# Changing a minibinder against the urease accessory protein UreD

Our target was UreD from Nocardioides, a urease accessory protein. The site comprised an exposed strand, the short helix and loop following it, and a neighbouring patch of sheet.

Here is the target sequence: MTTLLPDRATARSTRLSVTPTDGRVHVRIATPGNPDAPCLRPILLDSGHRHARVALVPDGALLLAGDAVRLDLEVGHGVRLEVIEPSGTVAFDMRGGEASWDVRIGLAPDATLVWAGEPFVVSSGARVRRSTSVDLDVGARLLLRETLVMGRHGERGGHLEQQWSAHGPDGVPLLVEETVLDERSHRPGILGGHRALGTVVALGAVIDPDLCPEGRLDLECAGTVWRGLSHEAHRAVPREAWQAAVVAW

And here is the starting binder, 69 residues long: SSFIIKITPKKSPREFYEYFYRLMVGPEVPAKVIERPDEVIAEYEVKGERYRMTVKRDGDSIHVDMEQI

Co-folded model of the target and the binder:
């Protein structure tokens, strides 16, 4: 049962925490806010000692004008959390409106998050602000894959603003980034024929500097980003970099 | 601006320019480059249209703007 809500005050967030116990990890899921608002609902796929695997499933129609999707993830000491998405996301024509997509991640000491994201499509007429905020404690690690797609097949994409803010212990910046794309980004000398921007974000550890050099950008502190472009969404993420990072994370 | 990025890389503006130009435009497209200690400006042409990539240091980060001129 899905309804569109008029403003941010009626939005719905998702909180997921995975914490250690003497036995199987404790998984807590809450979706506070208006129960008729759309959200990403975590579904537990597997768990054991110090690990869990979760799928993020859309609950309700999203992403539409006025939507404010919020996701708060907390991964406890020494826990490994793997997150998958069964499908990508489409931001639809908003007729002058806008939507937001905000992720906050807290990683306790020695925690690991591996998030295999799927394409996020910004259709013609969409206007989206995305943010990802990460706090990594000592020994924590993040591996995340994302694909930003400007437009469905045969159209120019709308407007996308994306911000990353990832900090290590004592607030040390690991990745602070802002990216802005709009319909003019399709010009031959900008994105050209490529509509998909794939990114691998690997934080909290250093991987062999000679490994997977194509698209590689080493960060000031412990972290690496790989980027790729493609006209096909599923080919944008540098596959070799993702595979190597999955092994190392 | 048609593409903006601001990031904290382990690179000078010149090093980031070389990485980003190769990624976004390609090494085979010639550019007219003006380089300063904290700024690189490249002008290039693709399919008869002119473009500018500006790569500059902005505090602890690198700011890149790509635009048609």
């Amino acid at each position: 049962m899905t309804t569109l809500l008029p403003d941010r005050a009626t939005a719905r967030s998702t909180r997921l925490s995975v914490t250690p116990t003497d036995g199987r990890v404790h998984v807590r899921i809450a979706t506070p806010g208006n129960p008729d608002a759309p959200c990403l609902r975590p579904i537990l796929l597997d768990s054991g000692h110090r690990h869990a695997r979760v799928a993020l499933v859309p609950d309700g129609a999203l992403l539409l004008a006025g939507d404010a999707v919020r996701l708060d993830l907390e991964v406890g000491h020494g826990v490994r959390l793997e997150v998958i998405e069964p499908s990508g996301t489409v931001a639809f024509d908003m007729r002058g409106g806008e939507a937001s997509w905000d992720v906050r991640i807290g990683l306790a000491p020695d925690a690991t998050l591996v998030w295999a994201g799927e394409p996020f499509v910004v259709s013609s007429g969409a206007r989206v602000r995305r943010s990802t905020s990460v706090d990594l404690d000592v020994g924590a690690r993040l591996l995340l894959r994302e694909t930003l797609v400007m437009g469905r097949h045969g159209e120019r994409g709308g407007h996308l603003e994306q911000q990353w803010s990832a900090h290590g212990p004592d607030g040390v910046p690991l990745l602070v980034e802002e990216t802005v794309l709009d319909e003019r980004s399709h010009r031959p000398g900008i994105l050209g024929g490529h509509r998909a921007l794939g990114t691998v974000v690997a934080l909290g550890a250093v991987i062999d500097p000679d490994l997977c050099p194509e698209g590689r950008l080493d960060l000031e502190c412990a972290g690496t980003v790989w980027r790729g472009l493609s006209h096909e969404a599923h080919r944008a993420v540098p596959r070799e970099a993702w595979q190597a990072a999955v092994v190392a994370w | 601006s048609s593409f903006i990025i601001k990031i904290t890389p382990k690179k000078s503006p010149r090093e980031f320019y070389e990485y980003f130009y190769r990624l976004m435009v390609g090494p085979e497209v010639p550019a007219k480059v003006i380089e300063r200690p904290d700024e690189v400006i490249a002008e290039y042409e693709v399919k008869g249209e002119r473009y500018r990539m500006t790569v500059k240091r902005d505090g602890d980060s690198i700011h890149v703007d790509m635009e048609q001129i």

The structures and outcomes I describe all came from prediction, not measurement, and real binding may differ.

The binder's first strand paired with target residues Val176 to Val180, its helix lay against Gly215 to Leu217, and its later strands covered Arg187 to Ile190. Throughout, residues numbered above 69 belong to the target and the rest to the binder. Each mutant was made from, and compared with, the best design so far, the incumbent.

## Tyr19→Ser/Gln68→Asp

On the binder's helix, Tyr19 lay against target Gly215, Arg216 and Leu217 and hydrogen-bonded to the Gly215 backbone. Gln68, on the last strand, hydrogen-bonded to Arg187. This mutant's affinity was estimated to be far lower than the starting design's. Asp68 formed salt bridges with Arg184 and Arg187, but Ser19 held nothing and Glu49 lost its bridge to Arg187. Either change could have been costly.

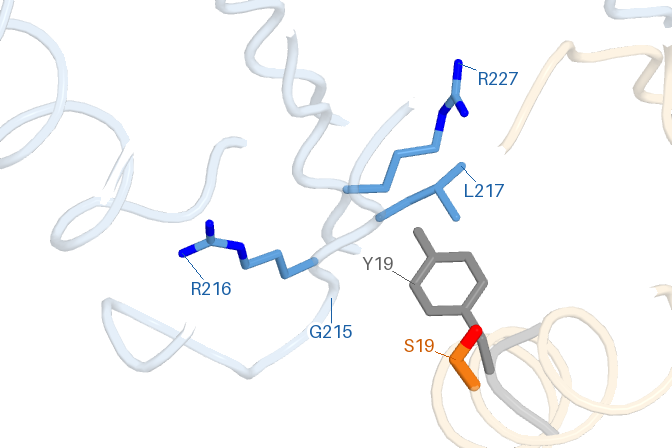
Tyr19→Ser near Gly215, Arg216 and Leu217, with the old side chain gray, the new one orange and target residues blue. Each close-up shows one of several predicted models, with close polar atoms joined by dashes; only those that persist from model to model count as bonds in the text.

## Ser2→Gly

Ser2, opening the first strand, touched target Arg184 and Ile190 and made a backbone hydrogen bond to Ser185. With glycine introduced, what we saw was tighter predicted binding. The backbone bond survived, and Phe3 gained contact with Leu191; perhaps glycine's flexibility let its neighbour settle. This mutant became the incumbent.

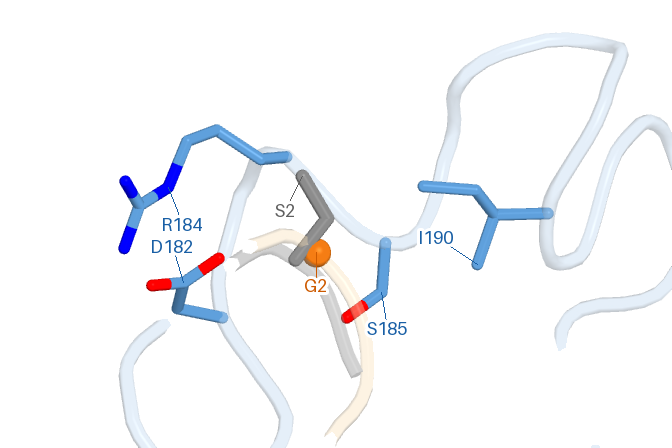
Ser2→Gly beside target Arg184, Ser185 and Ile190.

## Phe3→Glu/Ile5→Asp

Along that strand, Phe3 nestled among target Thr179, Leu181, Ile190, Leu191 and Leu197, while Ile5 touched Glu177. The binder bearing both acids underperformed the incumbent by a wide predicted margin. Neither acid held a contact, the binder shifted, and Ile4 lost its pairing with Val180. Negative charge probably suited neither a hydrophobic patch nor a neighbouring glutamate.

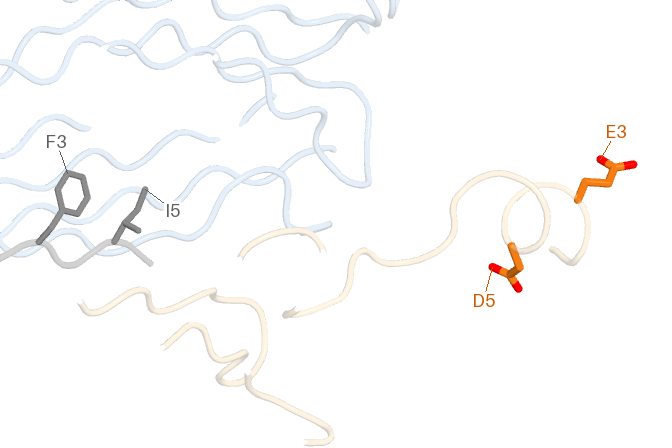
Phe3→Glu/Ile5→Asp, with the old binder overlaid on the new pose.

## Thr8→Arg/Phe16→Ile

Thr8 ended the first strand, hydrogen-bonded to the target's Val176 backbone, and helical Phe16 touched Leu217. The prediction flagged this pair as probably tighter than the incumbent. Arg8 kept the strand pairing and lay across Pro173 and Val176, while Ile16 still reached Leu217. Arginine's long side chain may have helped, but the credit could not be divided. Both changes were carried forward.

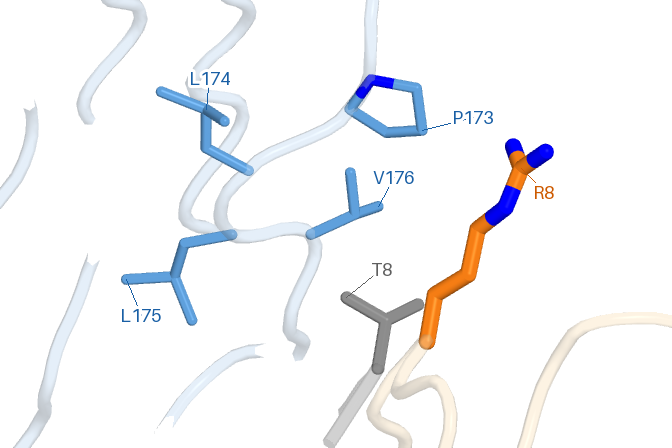
Thr8→Arg alongside target Pro173 to Val176.

## Leu23→Glu

Leu23, on the helix, rested against target Arg227. The glutamate mutant was predicted to bind less avidly than the incumbent. Glu23 formed no salt bridge with that arginine, bonding instead to the Gly215 backbone. Apparently that was poor compensation for leucine's nonpolar packing.

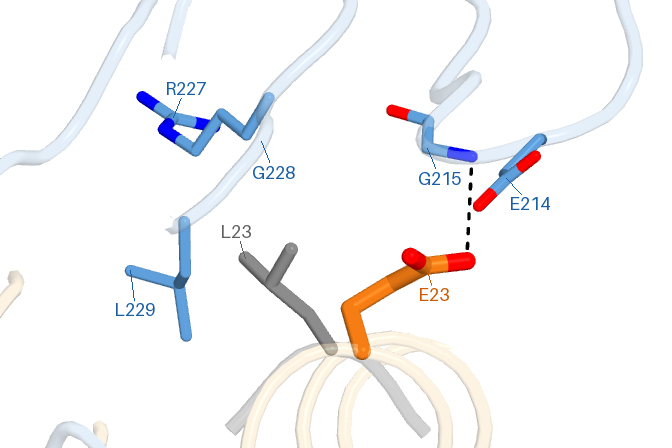
Leu23→Glu near target Glu214, Gly215 and Arg227.

## Lys10→Arg

Lys10, in the loop after the first strand, formed a salt bridge with target Glu220. The computed outcome for arginine, against the incumbent, was a wash. Arg10 touched Glu220 without the bridge, suggesting that the bridge added little. Lysine stayed.

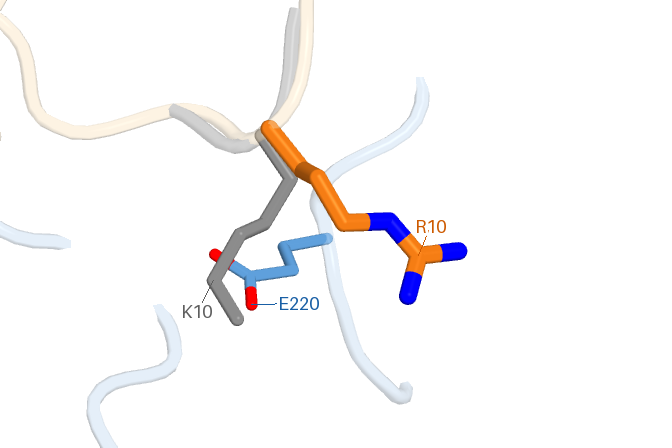
Lys10→Arg beside target Glu220.

## Tyr19→Val/Met24→Phe

Back on the helix, Tyr19 covered target Gly215 to Leu217, while Met24 only grazed Ile190, Leu191 and Leu229. This mutant's affinity was estimated to be lower than the incumbent's. Phe24 settled against Leu191 and Leu229, but Val19 scarcely reached Arg216. Losing tyrosine's ring and hydrogen bond plausibly outweighed the added packing.

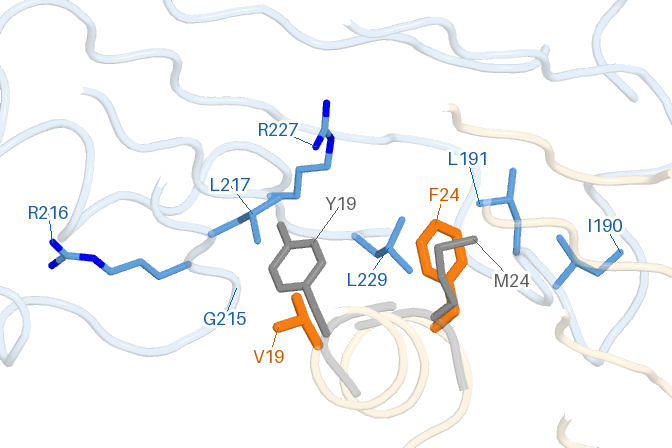
Tyr19→Val/Met24→Phe with target Leu191, Gly215 to Leu217, and Leu229.

## Arg8→Lys/Met24→Tyr

Arg8 lay over target Pro173 and Val176, and Met24 brushed the hydrophobic patch around Leu191. When both were changed, what we saw was much looser predicted binding. Lys8 preserved arginine's contacts, and Tyr24 met Leu191, Leu197 and Leu229, so the contacts did not explain the loss. A hydroxyl buried among leucines was one possibility, but neither change was tested alone.

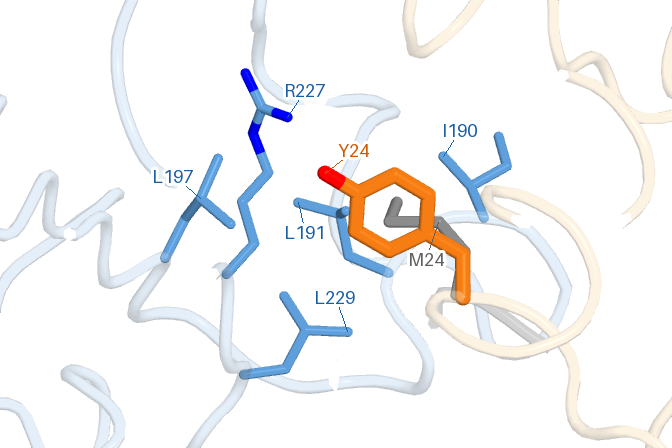
Met24→Tyr among target Leu191, Leu197 and Leu229.

## Lys10→Gln/Lys47→Arg

These lysines sat in separate loops, Lys10 bridging to target Glu220 and Lys47 touching Pro188. The binder bearing both changes performed like the incumbent in the prediction. Each replacement kept its neighbour, though the salt bridge disappeared, so neither site seemed to need lysine. Neither change was kept.

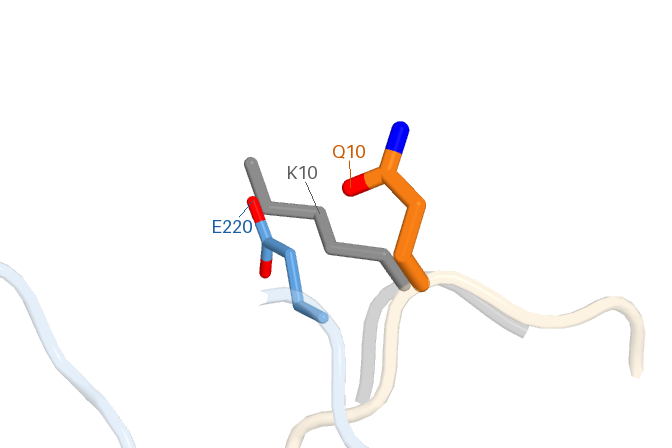
Lys10→Gln next to target Glu220.

## Ile5→His

Midway along the paired strand, Ile5 leaned on target Glu177 and Thr179. The prediction flagged histidine as probably indistinguishable from the incumbent. His5 hydrogen-bonded to both residues, perhaps only repaying the cost of taking polar groups out of water. Isoleucine stayed.

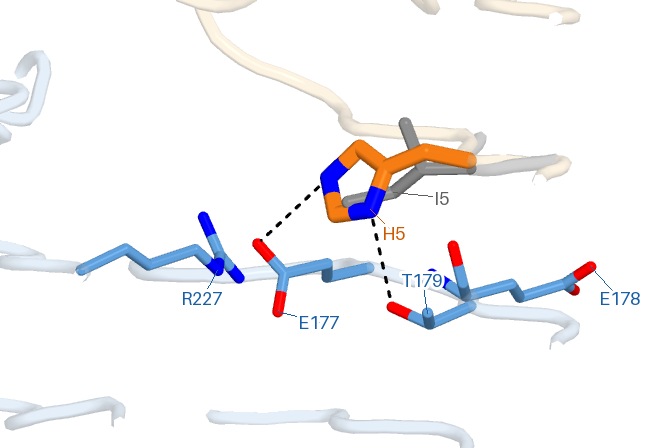
Ile5→His opposite target Glu177 and Thr179.

## Arg8→Thr/Tyr19→Phe

Arg8 covered target Pro173 and Val176, and Tyr19 bonded to the Gly215 backbone. This mutant was expected to bind less avidly than the incumbent. Thr8 retained only the strand pairing, while Phe19 retained the ring contacts without the hydrogen bond. Either loss could have mattered.

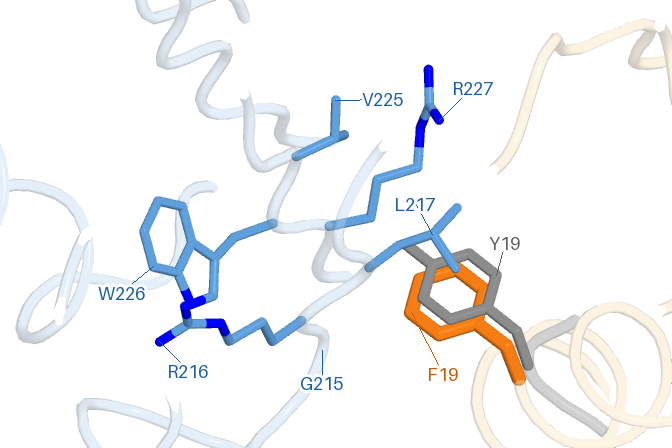
Tyr19→Phe against target Gly215, Arg216 and Leu217.

## Ile5→His/Met24→Phe

Ile5 touched target Glu177 and Thr179, and Met24 skimmed Ile190, Leu191 and Leu229. Compared with the incumbent, the computed outcome was a draw. His5 hydrogen-bonded along the target strand and Phe24 sat more fully against methionine's neighbours, evidently to little benefit. Neither was kept, but this tolerance of Phe24 pointed to valine as the problem in Tyr19→Val/Met24→Phe.

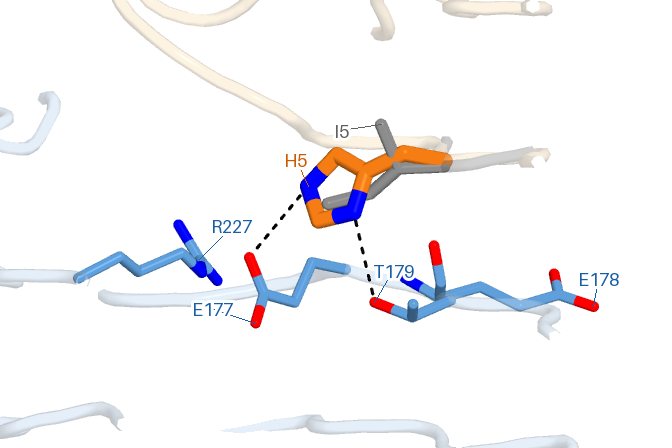
Ile5→His facing target Glu177, Glu178 and Thr179.

## Lys10→Glu

This change reversed the charge of Lys10, the salt-bridge partner of target Glu220. The mutant's affinity was estimated to be close to the incumbent's. Glu10 still touched Glu220, and Tyr19 picked up a hydrogen bond to Arg227. Water may have screened the charges at this loop. The incumbent stood.

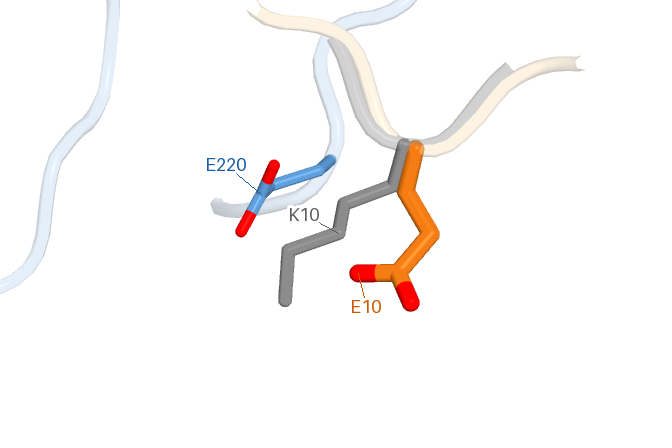
Lys10→Glu beside target Glu220.

## Tyr44→Arg/Lys47→Arg

Tyr44, on the third strand, lay on target Gly189 and bonded to its backbone, while Lys47 touched Pro188. With two arginines introduced, what we saw was looser predicted binding. Arg44 kept the bond but lost the packing, and Glu49 slipped off Pro188. Arg47 still touched that proline and had been tolerated earlier, so suspicion fell on the missing ring.

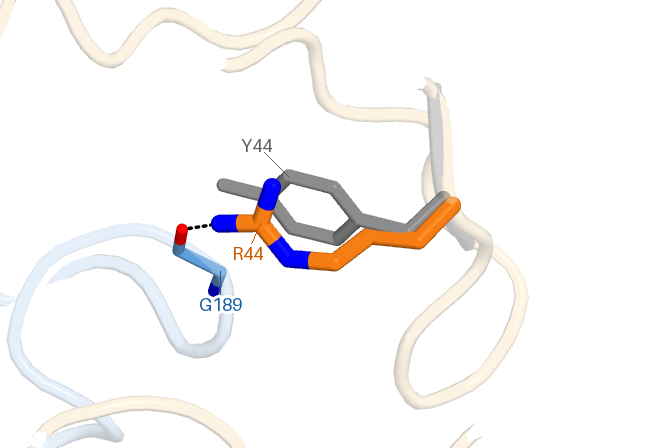
Tyr44→Arg at target Gly189.

## Tyr19→Thr

Here Tyr19, which spanned target Gly215 to Leu217, was changed alone. The binder bearing threonine was predicted to underperform the incumbent severely. Thr19 merely grazed Arg216. It had a hydroxyl, but was presumably too short to reach Gly215 or cover the surface beneath the ring.

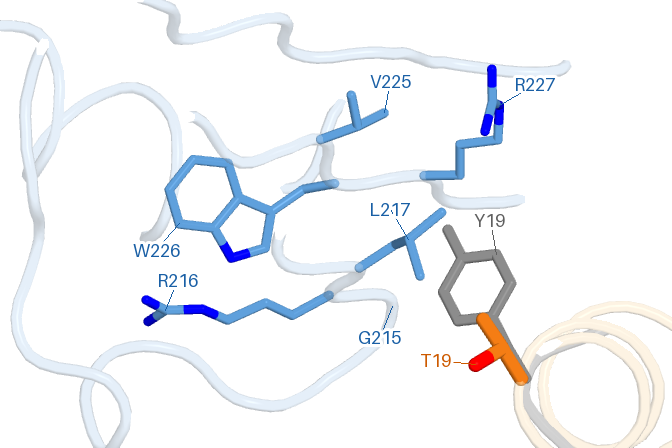
Tyr19→Thr near target Gly215, Arg216 and Leu217.

## Tyr19→Phe

This change removed just the hydroxyl through which Tyr19 bonded to target Gly215. The prediction flagged it as probably looser than the incumbent. Phe19 still covered Gly215 to Leu217, and the loss was smaller than with threonine, suggesting that ring and hydroxyl both contributed. This change alone could also have accounted for the Arg8→Thr/Tyr19→Phe result.

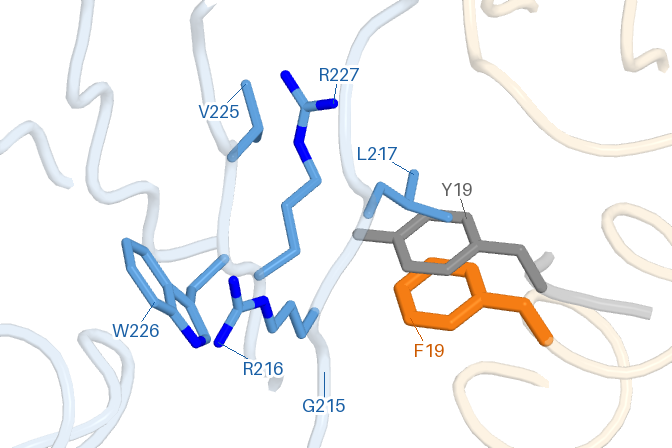
Tyr19→Phe with target Gly215 to Leu217 and Arg227.

## Val40→Ile

Val40, on the third strand, had no lasting contact with the target. The isoleucine mutant was expected to bind about as well as the incumbent. Ile40 made no lasting contact either, so its extra carbon probably had nothing to offer the interface. Valine stayed.

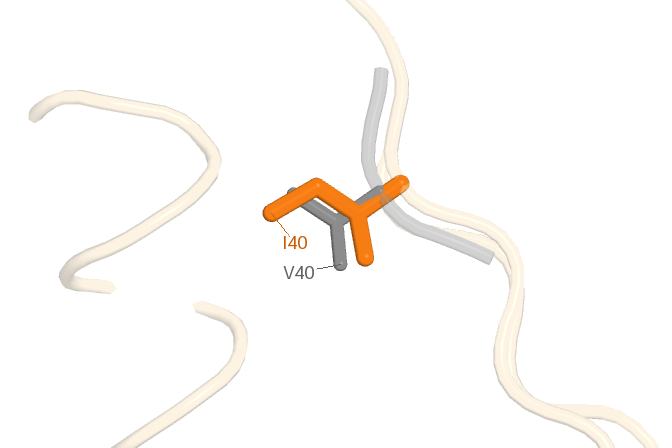
Val40→Ile, with no target residue near enough to be drawn.

## Ile5→Asn/Pro9→Thr

Ile5 rested on target Glu177 and Thr179, while Pro9, just beyond the strand, had no regular partner. The computed outcome, against the incumbent, was a gain. Asn5 hydrogen-bonded to Glu177 and Thr179, Thr9 and the Lys10 backbone to Glu220, and Lys11 to the Asp218 backbone. Replacing proline may have let the loop adjust, since histidine had made similar bonds at position 5 without gain, but neither change was isolated. Both were kept.

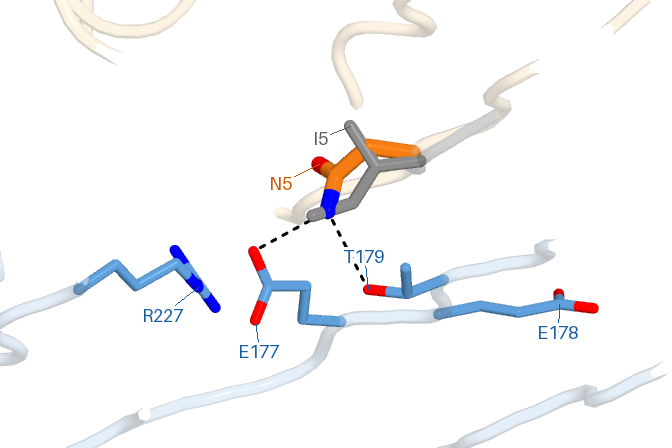
Ile5→Asn opposite target Glu177 and Thr179.

## The overall best design and what this target wanted

That last mutant was the overall best, carrying Ser2→Gly/Ile5→Asn/Thr8→Arg/Pro9→Thr/Phe16→Ile. It was predicted to bind far better than the start, with a confidently modelled interface.

Here is its sequence: SGFINKIRTKKSPREIYEYFYRLMVGPEVPAKVIERPDEVIAEYEVKGERYRMTVKRDGDSIHVDMEQI

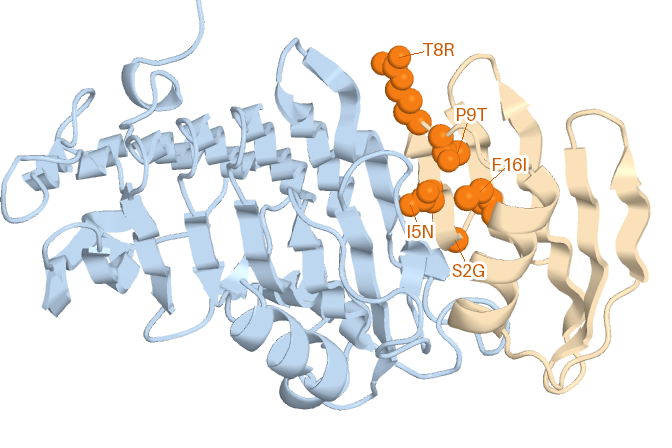
The final complex, with the target pale blue, the binder pale orange and side chains that differ from the start as orange spheres.

So what did the predictions favor? They favored a first strand paired with target Val176 to Val180, with glycine at binder position 2 and a hydrophobic ring retained at 3. On the helix, they favored tyrosine at 19 over every replacement tried, and leucine over glutamate at 23. Tyrosine at 44, lying on target Gly189, also appeared worth keeping. Arg8 with Ile16, and Asn5 with Thr9, were favored as pairs.

Position 10 accepted positive, neutral and negative side chains, and Phe24, Ile40 and Arg47 appeared tolerated. The predictions disfavored small residues at 19, acids at 3 and 5 together, and Lys8 combined with Tyr24. Extra contacts alone promised no gain: the favored designs kept their strand pairing and their tyrosines bonded to the target's backbone.